Student: The target is the C1q domain of rat complement C1q subcomponent subunit B, and the binder is an antibody Fv.

Target sequence: KATQKVAFSALRTVNSALRPNQAIRFEKVITNVNDNYEPRSGKFTCKVPGLYYFTYHASSRGNLCVNIVRGRDRDRMQKVLTFCDYAQNTFQVTTGGVVLKLEQEEVVHLQATDKNSLLGVEGANSIFTGFLLFPDMDV

Starting design: VH: QVQLVQSGAEVKKPGASVKVSCKASGYTFTDSEINWVRQAPGQGLEWMGDIQIGDGEIQYDKKFQGRVTMTRDTSISTAYMELSRLRSDDTAVYYCARQPQPDSSEPDIQVWGQGTTVTVSS VL: DIQMTQSPSFLSASVGDRVTITCRASQGISNKLAWYQQKPEKAPKRLIYAASKLDSGVPSRFSGSGSGTEFTLTISSLQPEDFATYYCQQDYQFPFTFGQGTKLEIK

The predicted pose of the binder on its target:
Amino acid sequence: KATQKVAFSALRTVNSALRPNQAIRFEKVITNVNDNYEPRSGKFTCKVPGLYYFTYHASSRGNLCVNIVRGRDRDRMQKVLTFCDYAQNTFQVTTGGVVLKLEQEEVVHLQATDKNSLLGVEGANSIFTGFLLFPDMDV
Amino acid sequence: QVQLVQSGAEVKKPGASVKVSCKASGYTFTDSEINWVRQAPGQGLEWMGDIQIGDGEIQYDKKFQGRVTMTRDTSISTAYMELSRLRSDDTAVYYCARQPQPDSSEPDIQVWGQGTTVTVSS
Amino acid sequence: DIQMTQSPSFLSASVGDRVTITCRASQGISNKLAWYQQKPEKAPKRLIYAASKLDSGVPSRFSGSGSGTEFTLTISSLQPEDFATYYCQQDYQFPFTFGQGTKLEIK
């Protein structure tokens, strides 16, 4: 049976303005095993059903709230959770993570909110990571 | 018919700015990306940046960072590229090119504008 | 930035020949590679995307292969309208860089 390996880590290296509900692009790929992560959109698409871990570390110099969202339809994405950090012109790193059971073709991405003070500076200070913990064994 | 029509040729002096327009028709403008690519005379293709039309997010090649601005006006299905502080080596044909955004259900059809010649000379 | 290097830079061939153009990426880019054809004073036209998928309306004599760092464009039986300059482009991560081009001329 083929070994099922799924993992990605990608950096955001630009300080483009983000709008509420926007998928956050992490465009510089460090790792993309099985190519499930699309850096042009910032979206992970599940090909191997199973349990996945997702985490992010996001640099900010202000208020930042980031949603983790999932779904099959970009118009009906479900907010799984929101992590926030509030600061007044102080550099900080906020992080979030979750284990999700995904079905084939489900999409996961980070989503901007109205608290959108996300940095992408030289040296790549914001990262999105995901990997497969356990595949579903039913074939 | 999917079509991109660009604004006409421009002649500029060093230090000036140019703004090239790219008007789209025949598809859902907001479900697309617009790439800007230039080609100096006798040279190859050079990617300048792209804009995701739906959310307005932009990526620039760092060599143009600080001089280029890419925008769109969804009410008239038009994308714009503005290049400031022009130098003689900015003389080139500037193209816009469309493709569906990565998660679009539309067919993956790429279309290019006809090109806009920008000449920068003193 | 990911550098794309094409080989050869120019190629002289006859109608009916099989020609192959290669493109090497400075790091792995999965299958995120497109091939373009450009004729003089015309905009480029994409022929191949995702390394091997033919664009709509492109003749079947064009094909693409490869993944990772090595990619090829093949024209199985060269036609008069195929004399042009060919470019590869990666769309794996920005900046989405082009190769330097391969000029295909009639022998």

What is the site like?

Tutor: It spans strands and loops, mixing arginines such as Arg12, Arg25 and Arg40 with acidic Glu27, Asp35 and Glu38. All structures and binding outcomes here are computed, not measured. Binder residues carry HC for heavy chain or LC for light chain, numbered sequentially along each; unprefixed residues are the target's. The reference is the best design so far.

Student: HC Gln101 in CDR-H3 grazes Arg74, and LC Gln93 in CDR-L3 hydrogen-bonds to the Val29 backbone. Does HC Gln101→Ser with LC Gln93→Glu undermine what the starting design does well?

Tutor: Yes, it is predicted to weaken binding, and no reliable pose emerges. A new acid near Glu27 may be unwelcome, but neither change is tested alone.

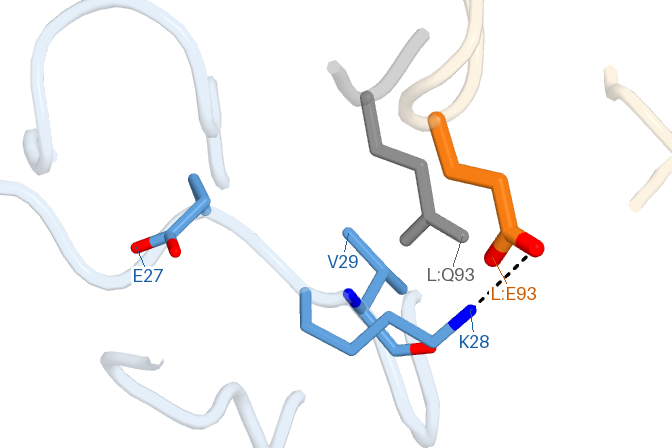
LC Gln93→Glu near Glu27, Lys28 and Val29, with the old side chain gray, the new one orange and target residues blue. Only one of the repeated predictions is pictured each time, with dashes for its possible hydrogen bonds; only those that persist from model to model count as bonds in the text.

Student: HC Asp31 in CDR-H1 forms a salt bridge with Arg74. Would HC Asp31→Trp bind more weakly or more strongly?

Tutor: Much more weakly, the prediction says, with no dependable pose. Trading a charge partner for a bulky neutral ring is a plausible cause.

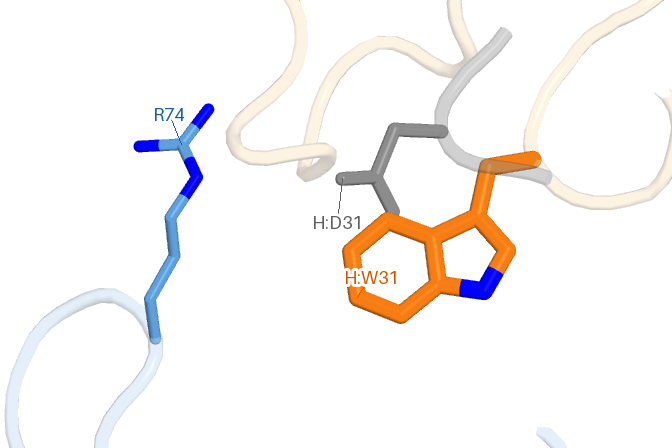
HC Asp31→Trp beside target Arg74.

Student: HC Ser105 in CDR-H3 has no stable contact, while LC Phe94 in CDR-L3 rests against Glu27. How does HC Ser105→Asp with LC Phe94→Trp compare with the reference?

Tutor: It is predicted to outperform it by far, and becomes the reference. LC Trp94 lies against Arg25, Glu27 and Arg40, while HC Asp105 finds no lasting partner. Hydrogen bonds appear from HC Glu57 to Ser16 and HC Gln59 to Glu27, though HC Asp55 loses its backbone bond to Arg19 and HC Glu57 packs less against Arg25. The larger ring may suit the flat arginine groups, and the acid may complement a basic site, but the credit cannot be divided.

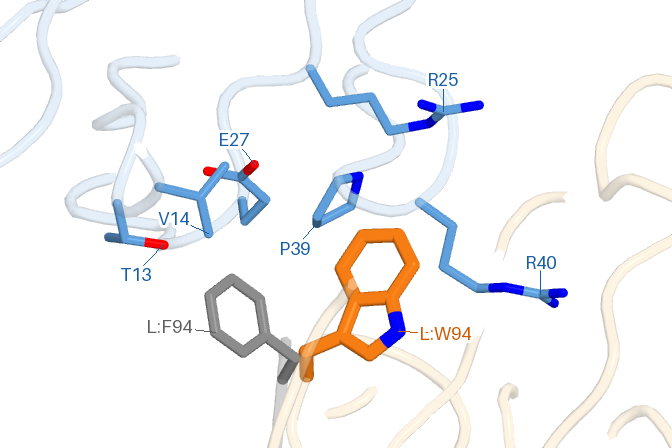
LC Phe94→Trp among target Arg25, Glu27, Pro39 and Arg40.

Student: HC Gln99 in CDR-H3 just brushes Arg40. What is the expected affinity change for HC Gln99→Leu?

Tutor: A large decrease, and the binder cannot be placed with confidence. Perhaps the surroundings of Arg40 need a polar amide, whose hydrogen bonding leucine cannot supply.

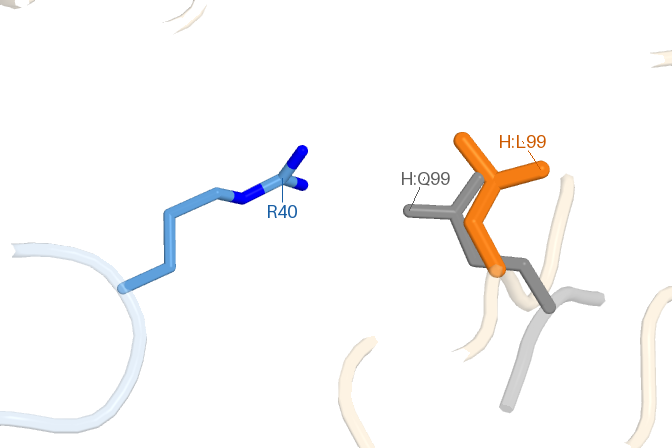
HC Gln99→Leu beside target Arg40.

Student: HC Glu57 in CDR-H2 forms salt bridges with Arg12 and Arg25 and hydrogen bonds with Ser16 and Gln22, though it lies near like-charged Glu27. LC Gln93 bonds to the Val29 backbone and touches Pro39. Assume HC Glu57→Asp and LC Gln93→Glu are introduced. Is binding predicted to drop?

Tutor: Yes, sharply, leaving no trustworthy pose. Aspartate keeps the charge but may be too short to reach those partners. The LC change could also be responsible.

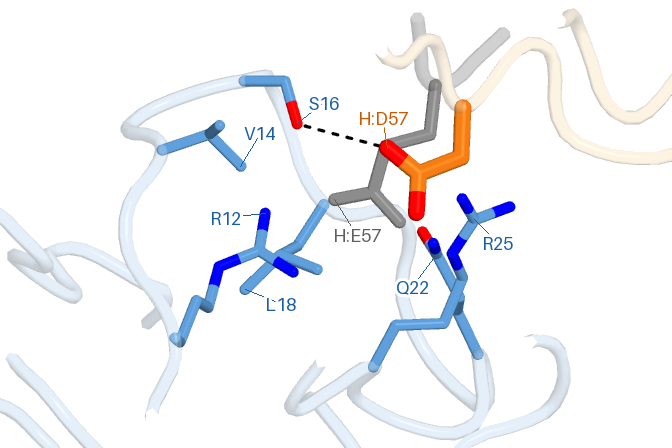
HC Glu57→Asp among target Arg12, Ser16, Gln22 and Arg25.

Student: Assuming that same bridging glutamate is replaced through HC Glu57→Trp alone, would the variant beat the reference?

Tutor: Probably not; it is predicted to fall short. The ring lies against Arg12, Val14, Ser16, Arg25 and Glu27, and HC Gln52 gains hydrogen bonds. That apparently does not repay the lost salt bridges and the other hydrogen bonds given up.

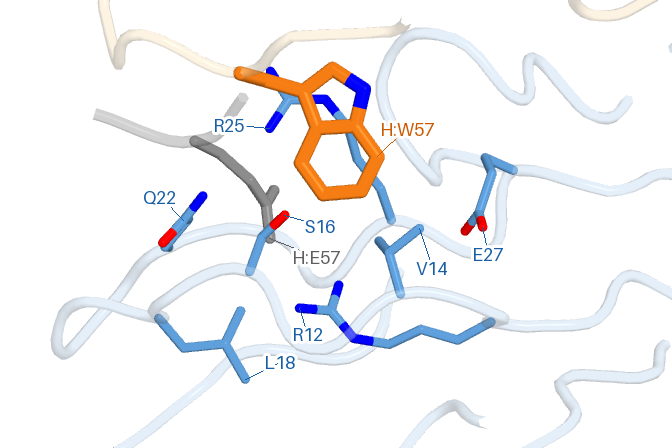
HC Glu57→Trp among target Arg12, Val14, Ser16, Arg25 and Glu27.

Student: HC Gln52 in CDR-H2 leans on Arg25. Does HC Gln52→Glu undermine the reference?

Tutor: Yes, predicted binding weakens. Yet HC Glu52 adds a salt bridge to Arg25, HC Asp105 adds one to Arg74, and CDR-H3 gains contacts with Arg40. HC Gln59 does lose its bond to Glu27, but the contacts do not readily explain the decline.

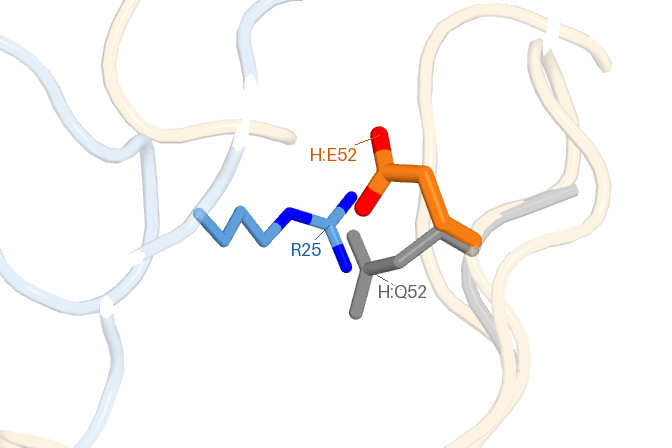
HC Gln52→Glu beside target Arg25.

Student: In the current reference, HC Asp31 only skims Arg74. Would HC Asp31→Tyr bind more weakly or more strongly?

Tutor: Far more weakly, by prediction. Tyrosine makes no lasting contact, and the bond from HC Gln59 to Glu27 disappears. Both aromatics tried here fare badly, suggesting that small size or negative charge matters even without a firm salt bridge.

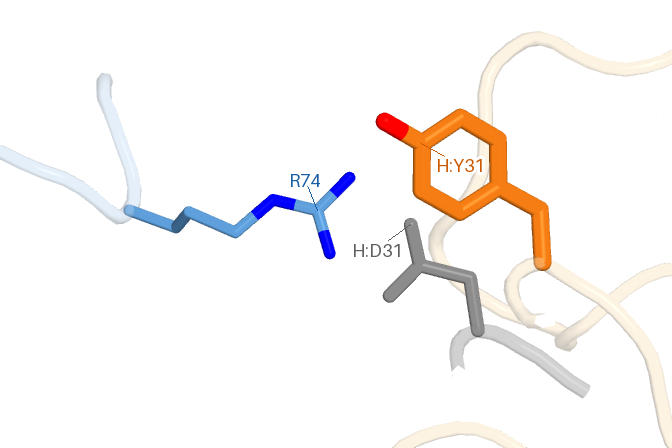
HC Asp31→Tyr with target Arg74.

Student: HC Pro102 in CDR-H3 sits against Arg40 and Ser41. How does HC Pro102→Lys compare with the reference?

Tutor: Its predicted affinity falls far short, and its pose is uncertain. Lysine brings positive charge toward Arg40 and removes a rigid ring that may shape the loop.

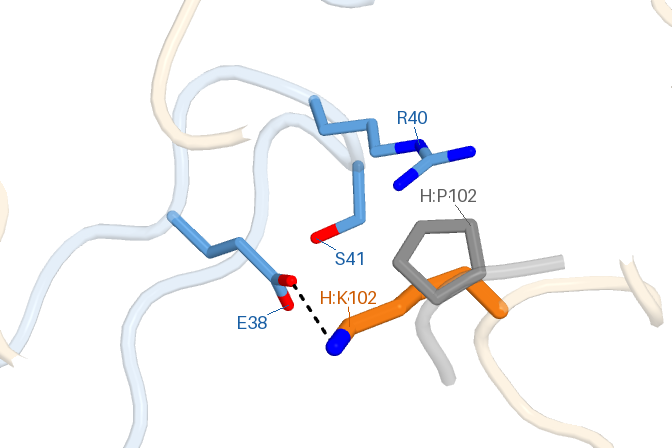
HC Pro102→Lys near target Glu38, Arg40 and Ser41.

Student: HC Ile58 in CDR-H2 hardly reaches Val14. What affinity change is expected for HC Ile58→Tyr?

Tutor: A decrease. Tyrosine only grazes Val14 and Ser16, while HC Asp55 regains its backbone bond to Arg19 and HC Gln59 meets Val14. Those contacts leave the loss unexplained.

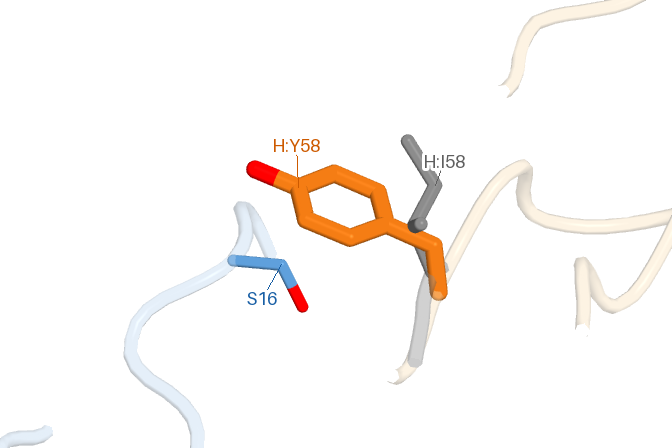
HC Ile58→Tyr beside target Ser16.

Student: HC Asp55 in CDR-H2 touches Gln22 and forms a salt bridge with Arg25. With HC Asp55→Tyr, is binding predicted to drop?

Tutor: No, it is predicted to stay about level. Tyrosine rests against Arg19 and Gln22, which may offset the lost bridge. The reference keeps aspartate.

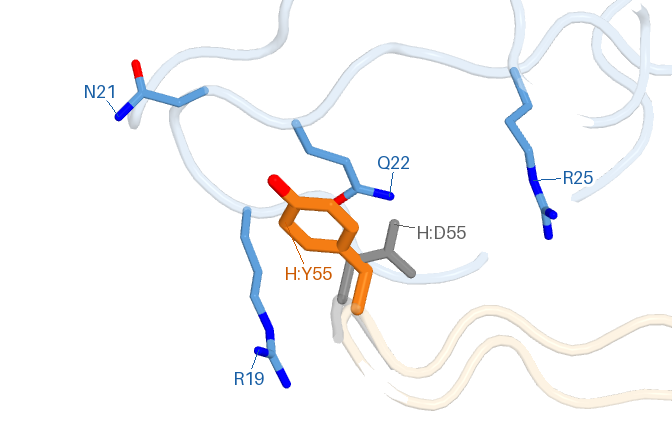
HC Asp55→Tyr among target Arg19, Asn21, Gln22 and Arg25.

Student: HC Pro100 in CDR-H3 makes only glancing contact with Arg40. Would an HC Pro100→Leu variant beat the reference?

Tutor: Most likely yes; predicted binding improves, and this becomes the reference. The HC Leu100 backbone hydrogen-bonds to Arg40, and HC Gln99 settles against that arginine too. The benefit may come from freeing the backbone of proline's constraint more than from leucine's side chain.

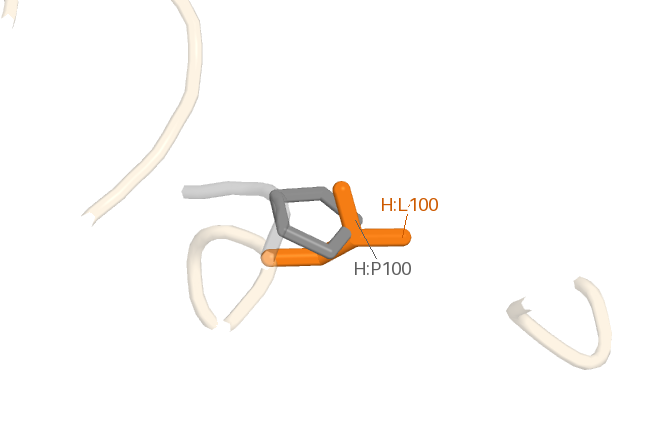
HC Pro100→Leu, with no target residue close enough to show.

Student: LC Ser30 in CDR-L1 touches Asp35 and hydrogen-bonds to it. Does LC Ser30→Asn undermine the reference?

Tutor: Yes, modelled binding weakens. Asparagine still touches Asp35 but without the hydrogen bond, and HC Gln59 loses its bond to Glu27. The short hydroxyl seems better placed for this carboxylate.

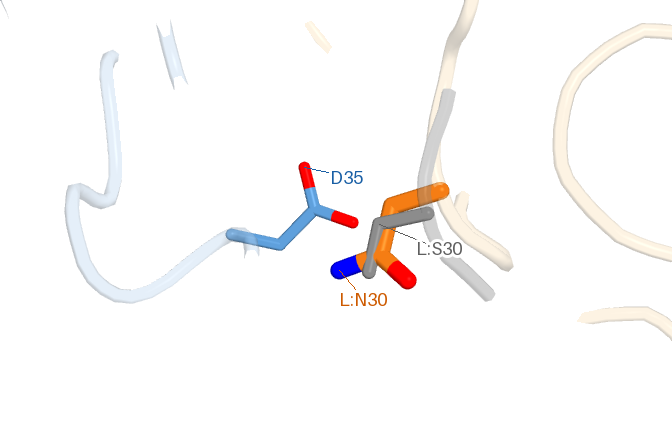
LC Ser30→Asn beside target Asp35.

Student: HC Leu100 bonds to Arg40 through its backbone, and LC Phe96 in CDR-L3 lies against the same arginine. Would HC Leu100→Pro with LC Phe96→Ser bind more weakly or more strongly?

Tutor: Much more weakly, by prediction. Neither new residue holds a target contact, and HC Gln99 slips off Arg40, although LC Asp91 gains packing there. The drop exceeds the earlier gain from leucine, which suggests that losing the aromatic ring also costs something.

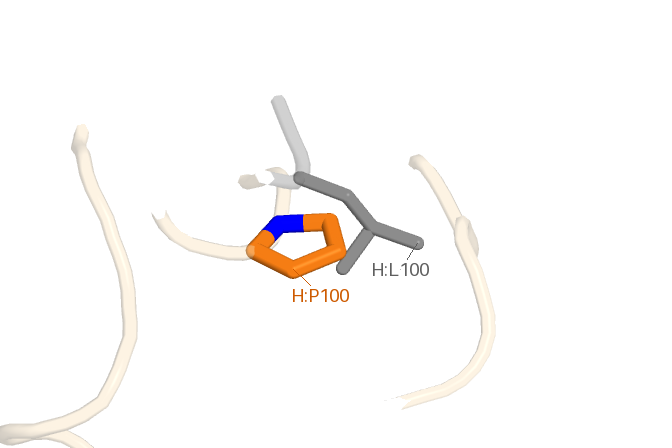
HC Leu100→Pro, with no target residue near enough to draw.

Student: HC Glu33 in CDR-H1 forms a salt bridge with Arg40, while HC Asp55 pairs with Arg25 and touches Gln22. How does HC Glu33→Tyr with HC Asp55→Leu compare with the reference?

Tutor: It falls far short in predicted affinity, with no reliable pose. Both changes remove an arginine's acidic partner. Since HC position 55 tolerates tyrosine, I suspect the loss of HC Glu33, but this variant does not isolate it.

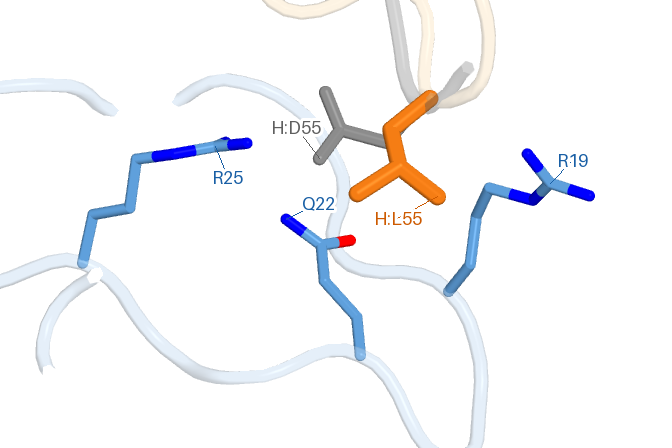
HC Asp55→Leu near target Arg19, Gln22 and Arg25, with the variant laid onto the earlier design's pose.

Student: HC Gly54 in CDR-H2 has no persistent target contact. What is the expected affinity change for HC Gly54→Val?

Tutor: A large decrease. Its backbone gains a hydrogen bond to Arg19, but LC Asp91 loses its salt bridge to Arg40 and LC Tyr92 leaves Pro39. Glycine allows backbone angles that valine resists, so a reshaped loop may shift the whole binder.

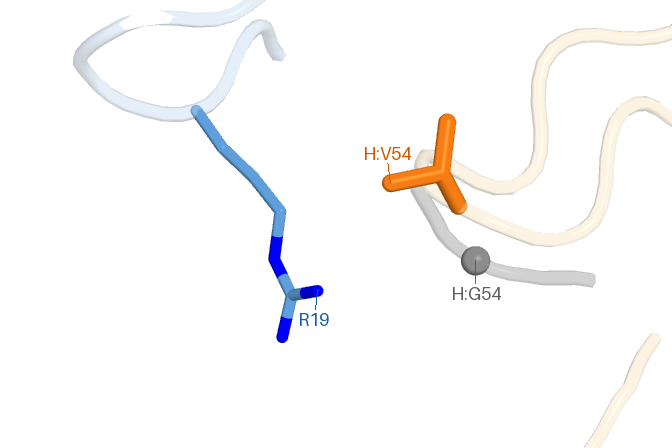
HC Gly54→Val beside target Arg19.

Student: HC Pro102 now nestles against Glu38, Arg40 and Ser41. Assume HC Pro102→Asn is introduced. Is binding predicted to drop?

Tutor: Yes, steeply. Asparagine merely brushes Arg74, and the bonds from HC Leu100 to Arg40 and HC Gln59 to Glu27 vanish. A neutral replacement suffers as lysine does, so proline's shape and rigidity probably matter beyond any charge effect.

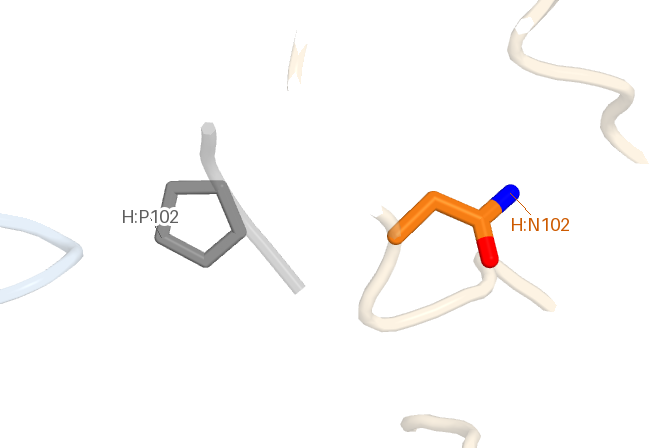
HC Pro102→Asn, with the old binder laid onto the new pose and no target residue close enough to show.

Student: Which design is best overall?

Tutor: The one carrying HC Pro100→Leu, HC Ser105→Asp and LC Phe94→Trp. It is predicted to bind far better than the start, with moderate confidence in its interface.

Final design: VH: QVQLVQSGAEVKKPGASVKVSCKASGYTFTDSEINWVRQAPGQGLEWMGDIQIGDGEIQYDKKFQGRVTMTRDTSISTAYMELSRLRSDDTAVYYCARQLQPDSDEPDIQVWGQGTTVTVSS VL: DIQMTQSPSFLSASVGDRVTITCRASQGISNKLAWYQQKPEKAPKRLIYAASKLDSGVPSRFSGSGSGTEFTLTISSLQPEDFATYYCQQDYQWPFTFGQGTKLEIK

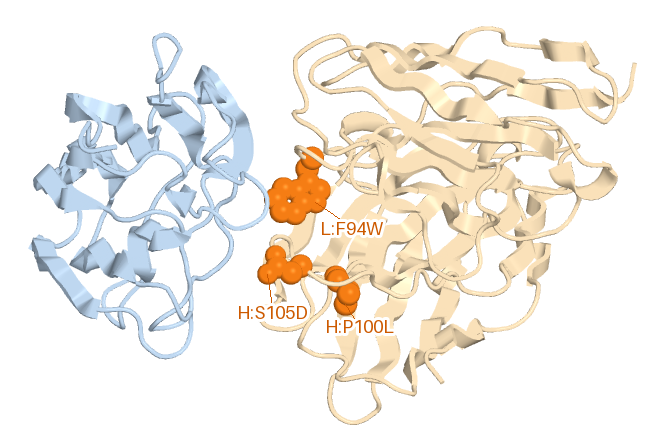
The final complex, with the target pale blue, the binder pale orange and side chains that differ from the start as orange spheres.

Student: What does this target want from a binder?

Tutor: The predictions favor surrounding Arg40 with acids at HC Glu33 and LC Asp91, aromatic rings at LC Trp94 and LC Phe96, and a CDR-H3 offering polar HC Gln99, the HC Leu100 backbone and rigid HC Pro102. Around Arg12 and Arg25, they favor the long acidic side chain of HC Glu57, with neutral HC Gln52 nearby. The small hydroxyl of LC Ser30 suits Asp35, and the best design also keeps LC Lys32 paired with Glu38 and LC Gln93 bonded to Val29.

HC position 55 has room for tyrosine, but the predictions disfavor aromatics at HC positions 31, 57 and 58, valine in place of HC Gly54, and stripping away the partners of Arg40. An added salt bridge or broader packing does not by itself raise predicted affinity, so judge each gain against what the rest of the interface loses.